Reading the interface of a minibinder against an acetyltransferase

The surface the binder covers is a patch of loops and strands on a putative colanic acid biosynthesis acetyltransferase from an Opitutae bacterium. It mixes aromatic and aliphatic side chains with polar groups, and the 89-residue binder lays its first and third helices against it. All structures and binding outcomes here come from computation, and none has been measured.

Target sequence: MGAQIGDSCLIQQRVDILTPWNLIMEDCVVLAHDVRILNFTTVTIHSMTVISQYTNLCTGTHDYTHPHFPLIFKPIVIGAESWVASGAFIAPGVTLGRGCVIGANAVVTKDMPEWTVCAGNPCKVIKVRVIQS

Starting binder sequence: DNFGFLDLDNKLYQEFIEFIRRIVRRFVRAMAEKKSKKELYRVYNEIVREYREFMKKLSKESDNKYFVKSVRQMLESILKQMKSRINAQ

Each mutant is made from the reference, the best design so far, and compared with it. Changes are always in the binder, and the target's residues are marked as such.

Problem. The first mutant changes I to P at position 20, N to S at position 64 and Y to N at position 66. I20 rests against target L18 and F40, N64 hydrogen-bonds to the backbone of target H68, and Y66 lies on target H66 and H68. How does it compare?

Solution. It scores far below the reference, and no reliable binding arrangement emerges. Proline probably disrupts the first helix, but the other changes also shorten contacting side chains, so the blame cannot be assigned.

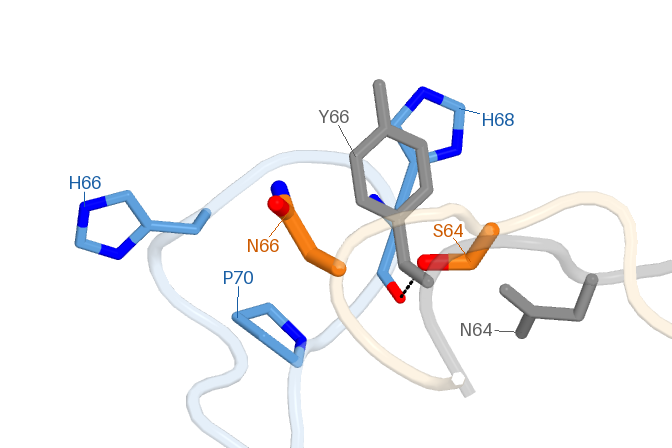
Y to N at position 66 and N to S at position 64 near target H66, H68 and P70, with old side chains gray, new ones orange and target residues blue. The close-ups each come from a single predicted structure, whose polar contacts are dashed; the text follows the consensus of the predictions, so the two can differ.

Problem. K38, in the second helix, has no lasting contact with the target. What follows from K to A at position 38?

Solution. Predicted affinity holds steady, and the reference stays. Alanine makes no contact either, so this side chain seems to matter little to the interface.

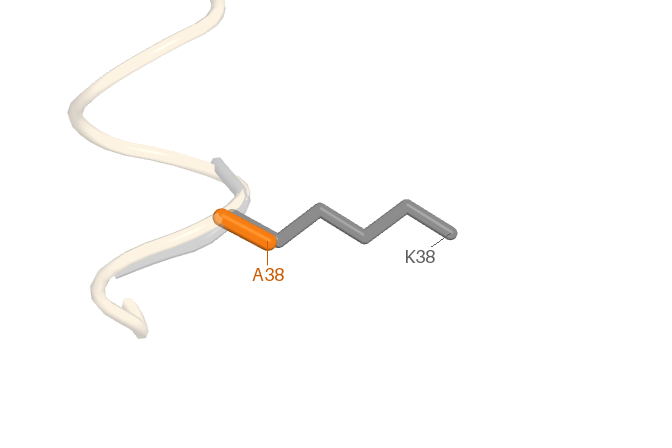
K to A at position 38, with no target residue close enough to draw.

Problem. V28, in the first helix, touches target M1. What does V to L at position 28 do?

Solution. The mutant scores level with the reference and is not kept. Leucine meets target P20 and W21 instead, apparently trading one nonpolar contact for another of similar worth.

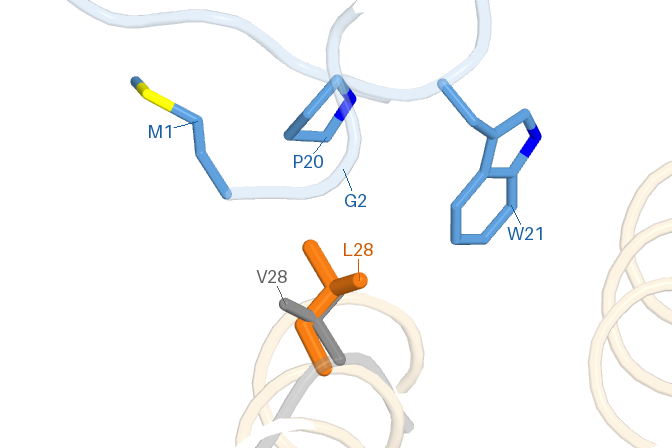
V to L at position 28, with target M1, G2, P20 and W21.

Problem. F16, in the first helix, sits against target F40 and L71. How does F to Y at position 16 fare?

Solution. Predicted affinity falls, so phenylalanine stays. Tyrosine keeps target F40 but loses L71. Its added hydroxyl probably fits poorly among these nonpolar side chains.

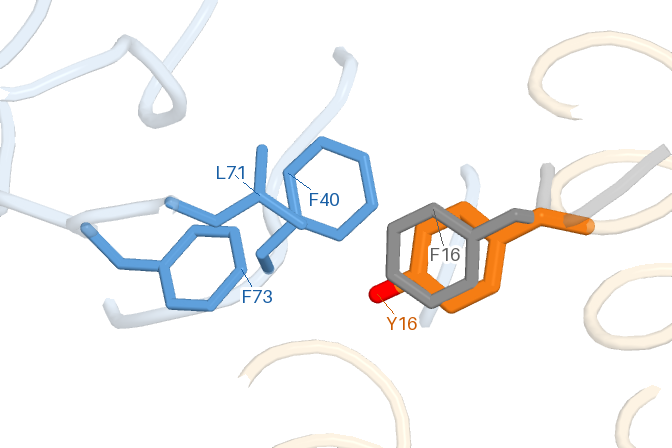
F to Y at position 16, with target F40, L71 and F73.

Problem. F67, in the third helix, also leans on target L71. What comes of F to Y at position 67?

Solution. The mutant ties with the reference, which stands. Tyrosine keeps the contact with target L71, suggesting that this site has room for a hydroxyl.

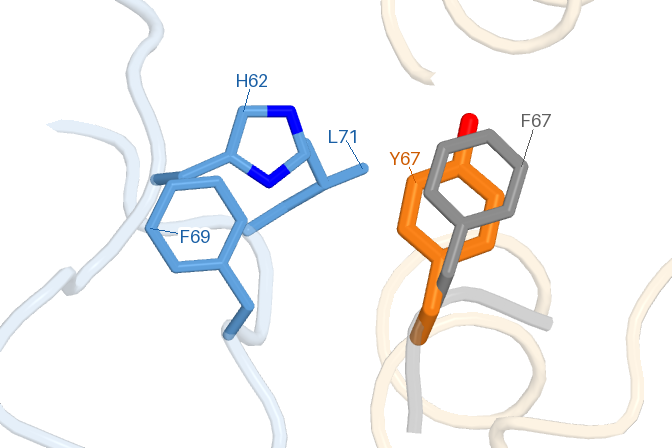
F to Y at position 67, with target H62, F69 and L71.

Problem. N2, in the binder's opening loop, hydrogen-bonds to target K74 and the backbone of target P92, and pairs backbone to backbone with target T109. What is the effect of N to E at position 2?

Solution. Predicted affinity is about the same, and the change is dropped. Glutamate gives up those bonds and only grazes target T61 and Y64. Hydrogen bonds from a presumably mobile chain end may be worth little.

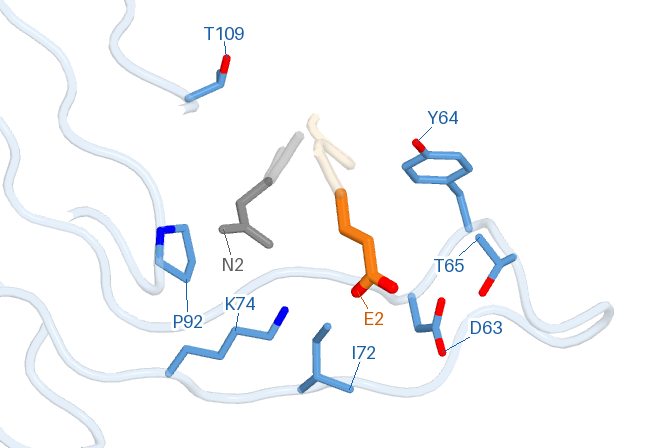
N to E at position 2, with nearby target residues including Y64, K74, P92 and T109.

Problem. With F67 still resting on target L71, how does F to M at position 67 compare?

Solution. It scores alongside the reference and is not adopted. Methionine holds no lasting contact, while binder L6 picks up target F40 and G60. Either the ring is dispensable or those contacts compensate.

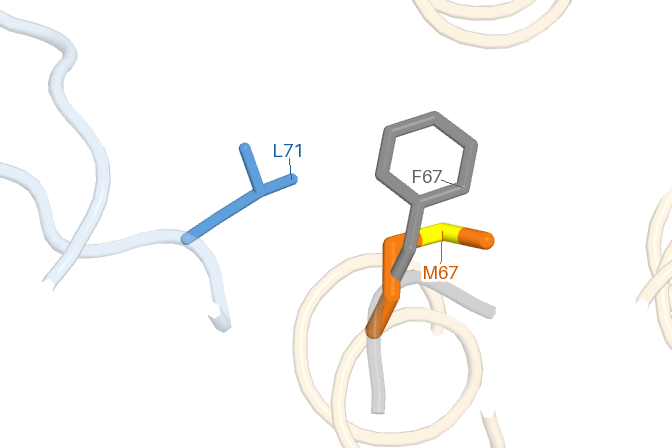
F to M at position 67, with target L71.

Problem. This mutant combines N to L at position 2, R to H at position 21 and M to S at position 74. N2 bonds to target K74, P92 and T109, R21 forms a salt bridge with target D16, and M74 lies against target F40 and F73. What happens?

Solution. Predicted affinity falls, and the reference stays. The binder shifts, with L2 meeting target G60, H21 hydrogen-bonding to target D16, and S74 touching target F40 but not F73. Losing the salt bridge or the methionine's bulk could each explain the drop.

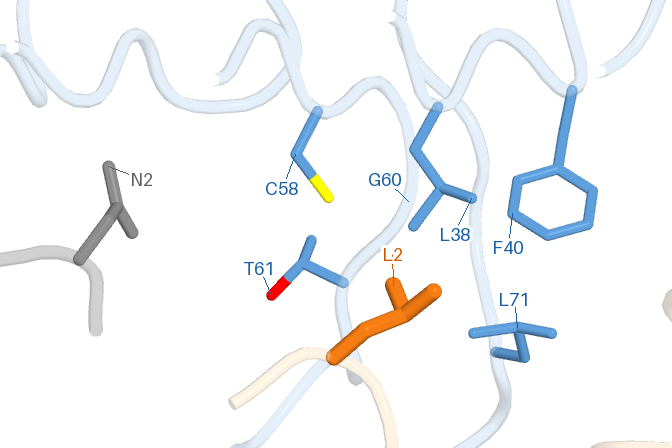
N to L at position 2, with the old binder overlaid on the new placement, near target residues including F40, G60 and T61.

Problem. I17, in the first helix, contacts target F40. Where does I to M at position 17 leave the design?

Solution. It scores below the reference and is discarded. Methionine reaches both target L18 and F40, so its local contacts do not explain the loss. The stiffer, branched isoleucine may simply fit better.

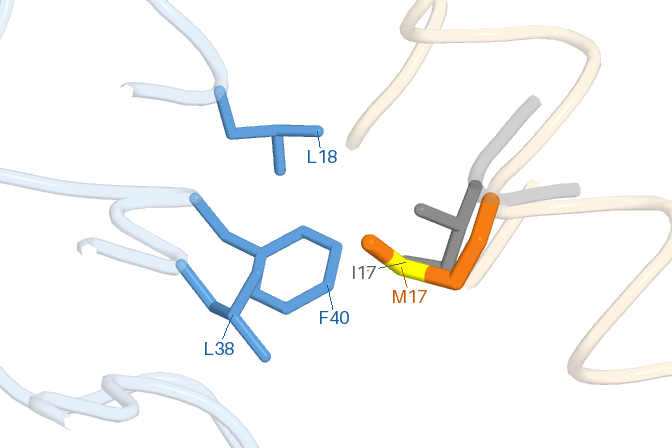
I to M at position 17, with target L18, L38 and F40.

Problem. S70, in the third helix, touches target L71 and hydrogen-bonds to its backbone. What does S to I at position 70 bring?

Solution. Predicted affinity falls, so serine remains. Isoleucine still touches target L71 but has no hydroxyl to bond with, and binder N64 loses its bond to the backbone of target H68. A small polar side chain seems to suit this exposed backbone.

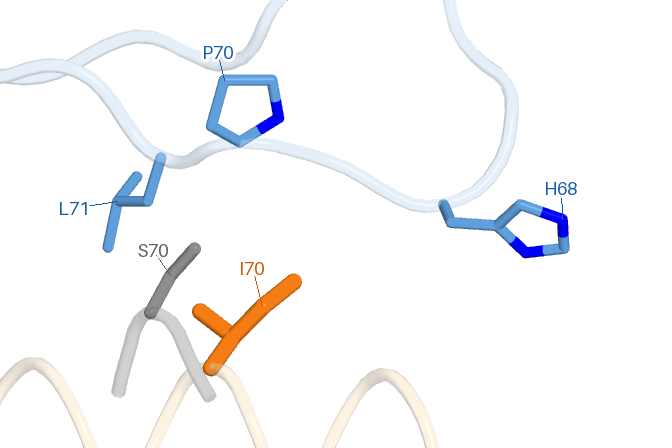
S to I at position 70, with target H68, P70 and L71.

Problem. The first helix receives F to S at position 3, L to Q at position 8 and F to H at position 27. F3 only brushes target T61, L8 has no lasting partner, and F27 rests on target W21. How does this mutant score?

Solution. It scores above the reference and replaces it, carrying all three changes forward. S3 and Q8 make no lasting contact, H27 still rests on target W21, and binder Q81 gains a hydrogen bond to target N22. That bond also appears in mutants that score lower, so it is an incomplete explanation. Replacing little-used nonpolar side chains with polar ones may help, but no change is isolated.

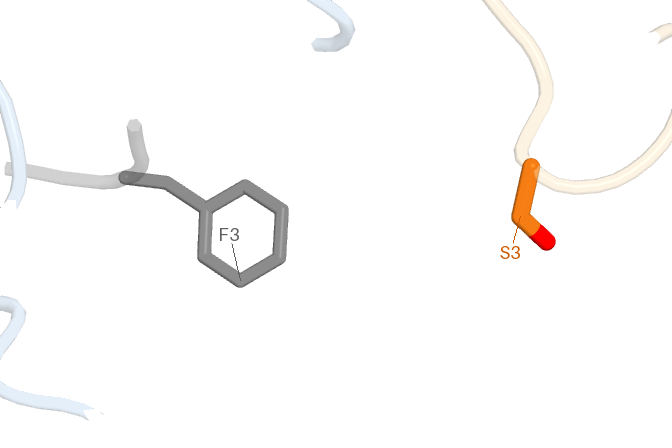
F to S at position 3, with the old binder overlaid on the new placement and no target residue close enough to draw.

Problem. Next come F to L at position 16, Q to K at position 81 and R to L at position 85. F16 now touches target F40, L71 and F73, Q81 hydrogen-bonds to target W21 and N22, and R85 lies along target W21. What is the result?

Solution. Predicted affinity falls, and none of the changes is kept. L16 hardly reaches target F40 and L71, while K81 and L85 touch target W21 without hydrogen bonds. An underfilled site at position 16 is plausible, though the lost bonds could matter too.

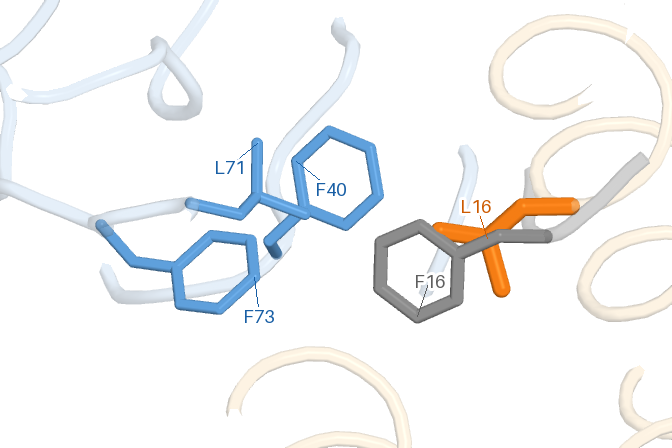
F to L at position 16, with target F40, L71 and F73.

Problem. Consider I to N at position 17, M to I at position 74 and R to K at position 85. I17 contacts target L38 and F40, M74 target F40 and F73, and R85 target W21. How does the combination do?

Solution. It scores far below the reference, which stands. I74 keeps both partners, but N17 only skims target L18 and F40, and K85 nearly loses target W21. A polar amide in a nonpolar site is a likely cost, although it is not tested alone.

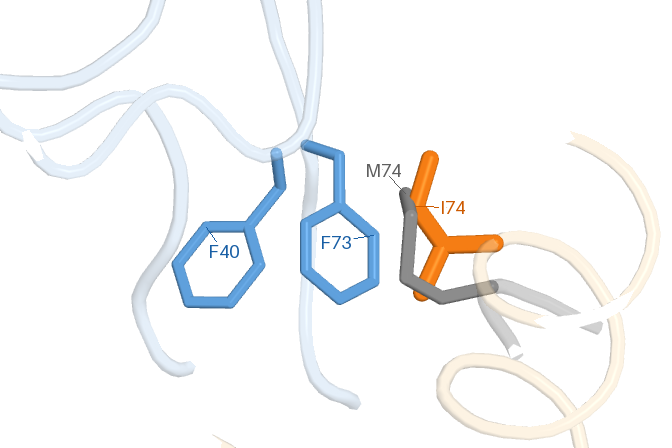
M to I at position 74, with target F40 and F73.

Problem. Another mutant has D to E at position 1, F to L at position 67 and R to K at position 85. D1 now has no lasting contact, F67 touches target H62 and L71, and R85 lies on target W21. Which way does it go?

Solution. Predicted affinity falls, leaving the reference in place. E1 finds no partner, L67 keeps only target L71, and K85 still touches target W21, while binder Q81 loses its bond to target N22. Since position 67 tolerated other changes earlier, suspicion turns to the arginine, whose flat guanidinium suits a tryptophan ring. This remains an inference.

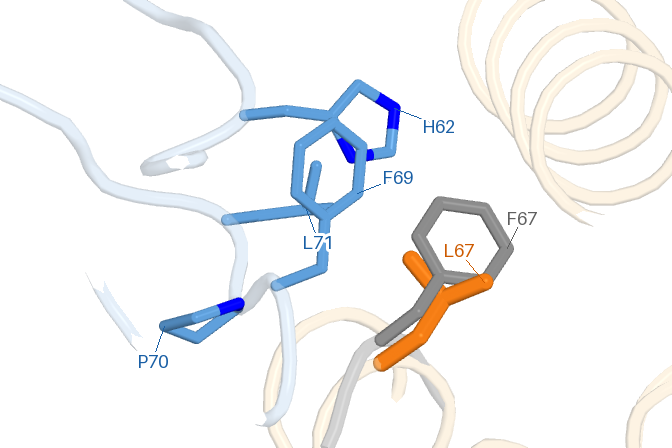
F to L at position 67, with target H62, F69, P70 and L71.

Problem. I78, in the third helix, makes only glancing contact with target T19 and W21. What follows from I to Y at position 78?

Solution. Predicted affinity rises, and this mutant becomes the reference. Tyrosine settles against both residues and hydrogen-bonds to target T19. Its ring probably fills space that isoleucine left open, outweighing lost contacts such as the bond from binder Q81 to target N22.

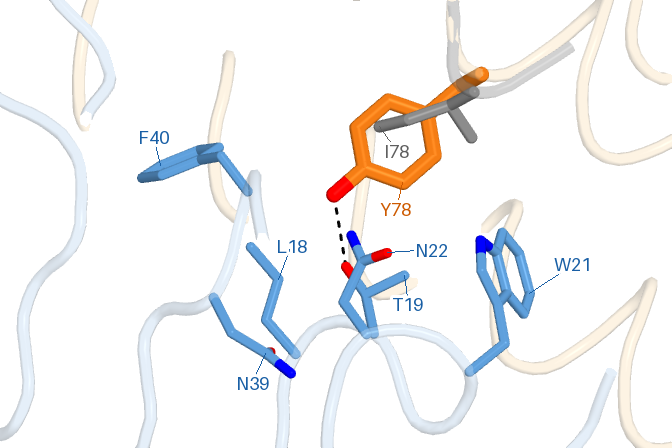
I to Y at position 78, with nearby target residues including T19, W21, N22 and F40.

Problem. Q73, in the third helix, has no regular partner on the target. What does Q to T at position 73 do?

Solution. The mutant scores on a par with the reference and is not kept. Threonine makes no contact either, which probably explains the tie.

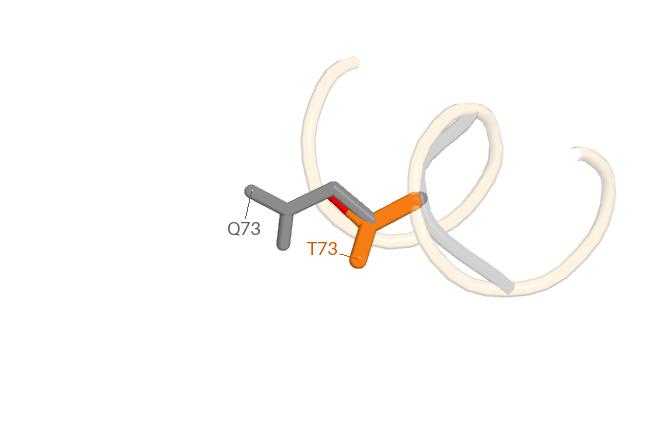
Q to T at position 73, with no target residue close enough to draw.

The best design overall carries F to S at position 3, L to Q at position 8, F to H at position 27 and I to Y at position 78. It scores far above the starting binder, and its interface is predicted with confidence.

Final binder sequence: DNSGFLDQDNKLYQEFIEFIRRIVRRHVRAMAEKKSKKELYRVYNEIVREYREFMKKLSKESDNKYFVKSVRQMLESYLKQMKSRINAQ

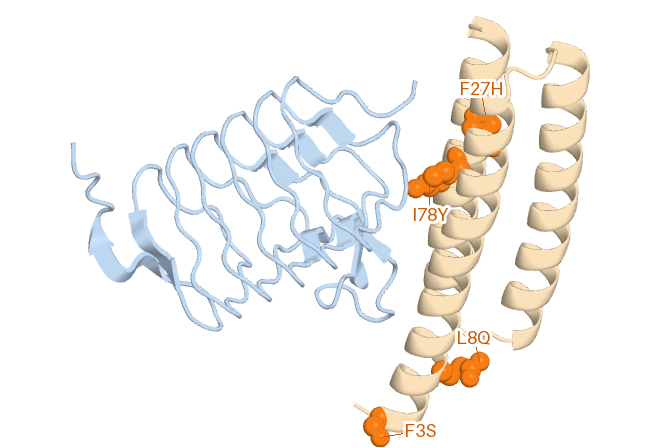
The final complex, with the target pale blue, the binder pale orange and side chains that differ from the start as orange spheres.

The predictions favor close nonpolar cover around target F40 and its neighbors L18, L38, L71 and F73. Binder F16, I17, I20 and M74 supply it, along with the untested Y13. Single changes support phenylalanine at position 16 and isoleucine at position 17, while the case for I20 and M74 rests on contacts and combined changes.

Around target W21, the predictions favor tyrosine at binder position 78, whose ring meets the tryptophan and whose hydroxyl can bond to target T19. Binder V24, H27, V28, Q81, M82 and R85 complete that cover. Among polar contacts, serine at position 70 is favored against the backbone of target L71. Binder N64, bonded to the backbone of target H68, and R21, paired with target D16, are also retained, though neither is tested alone.

Binder positions 2, 28, 38, 67 and 73 tolerate the single changes tried. The predictions advise against an added hydroxyl at position 16, methionine at position 17 and isoleucine at position 70. Less certainly, they disfavor proline within the first helix, small or polar side chains facing target F40, and replacing the arginine at position 85.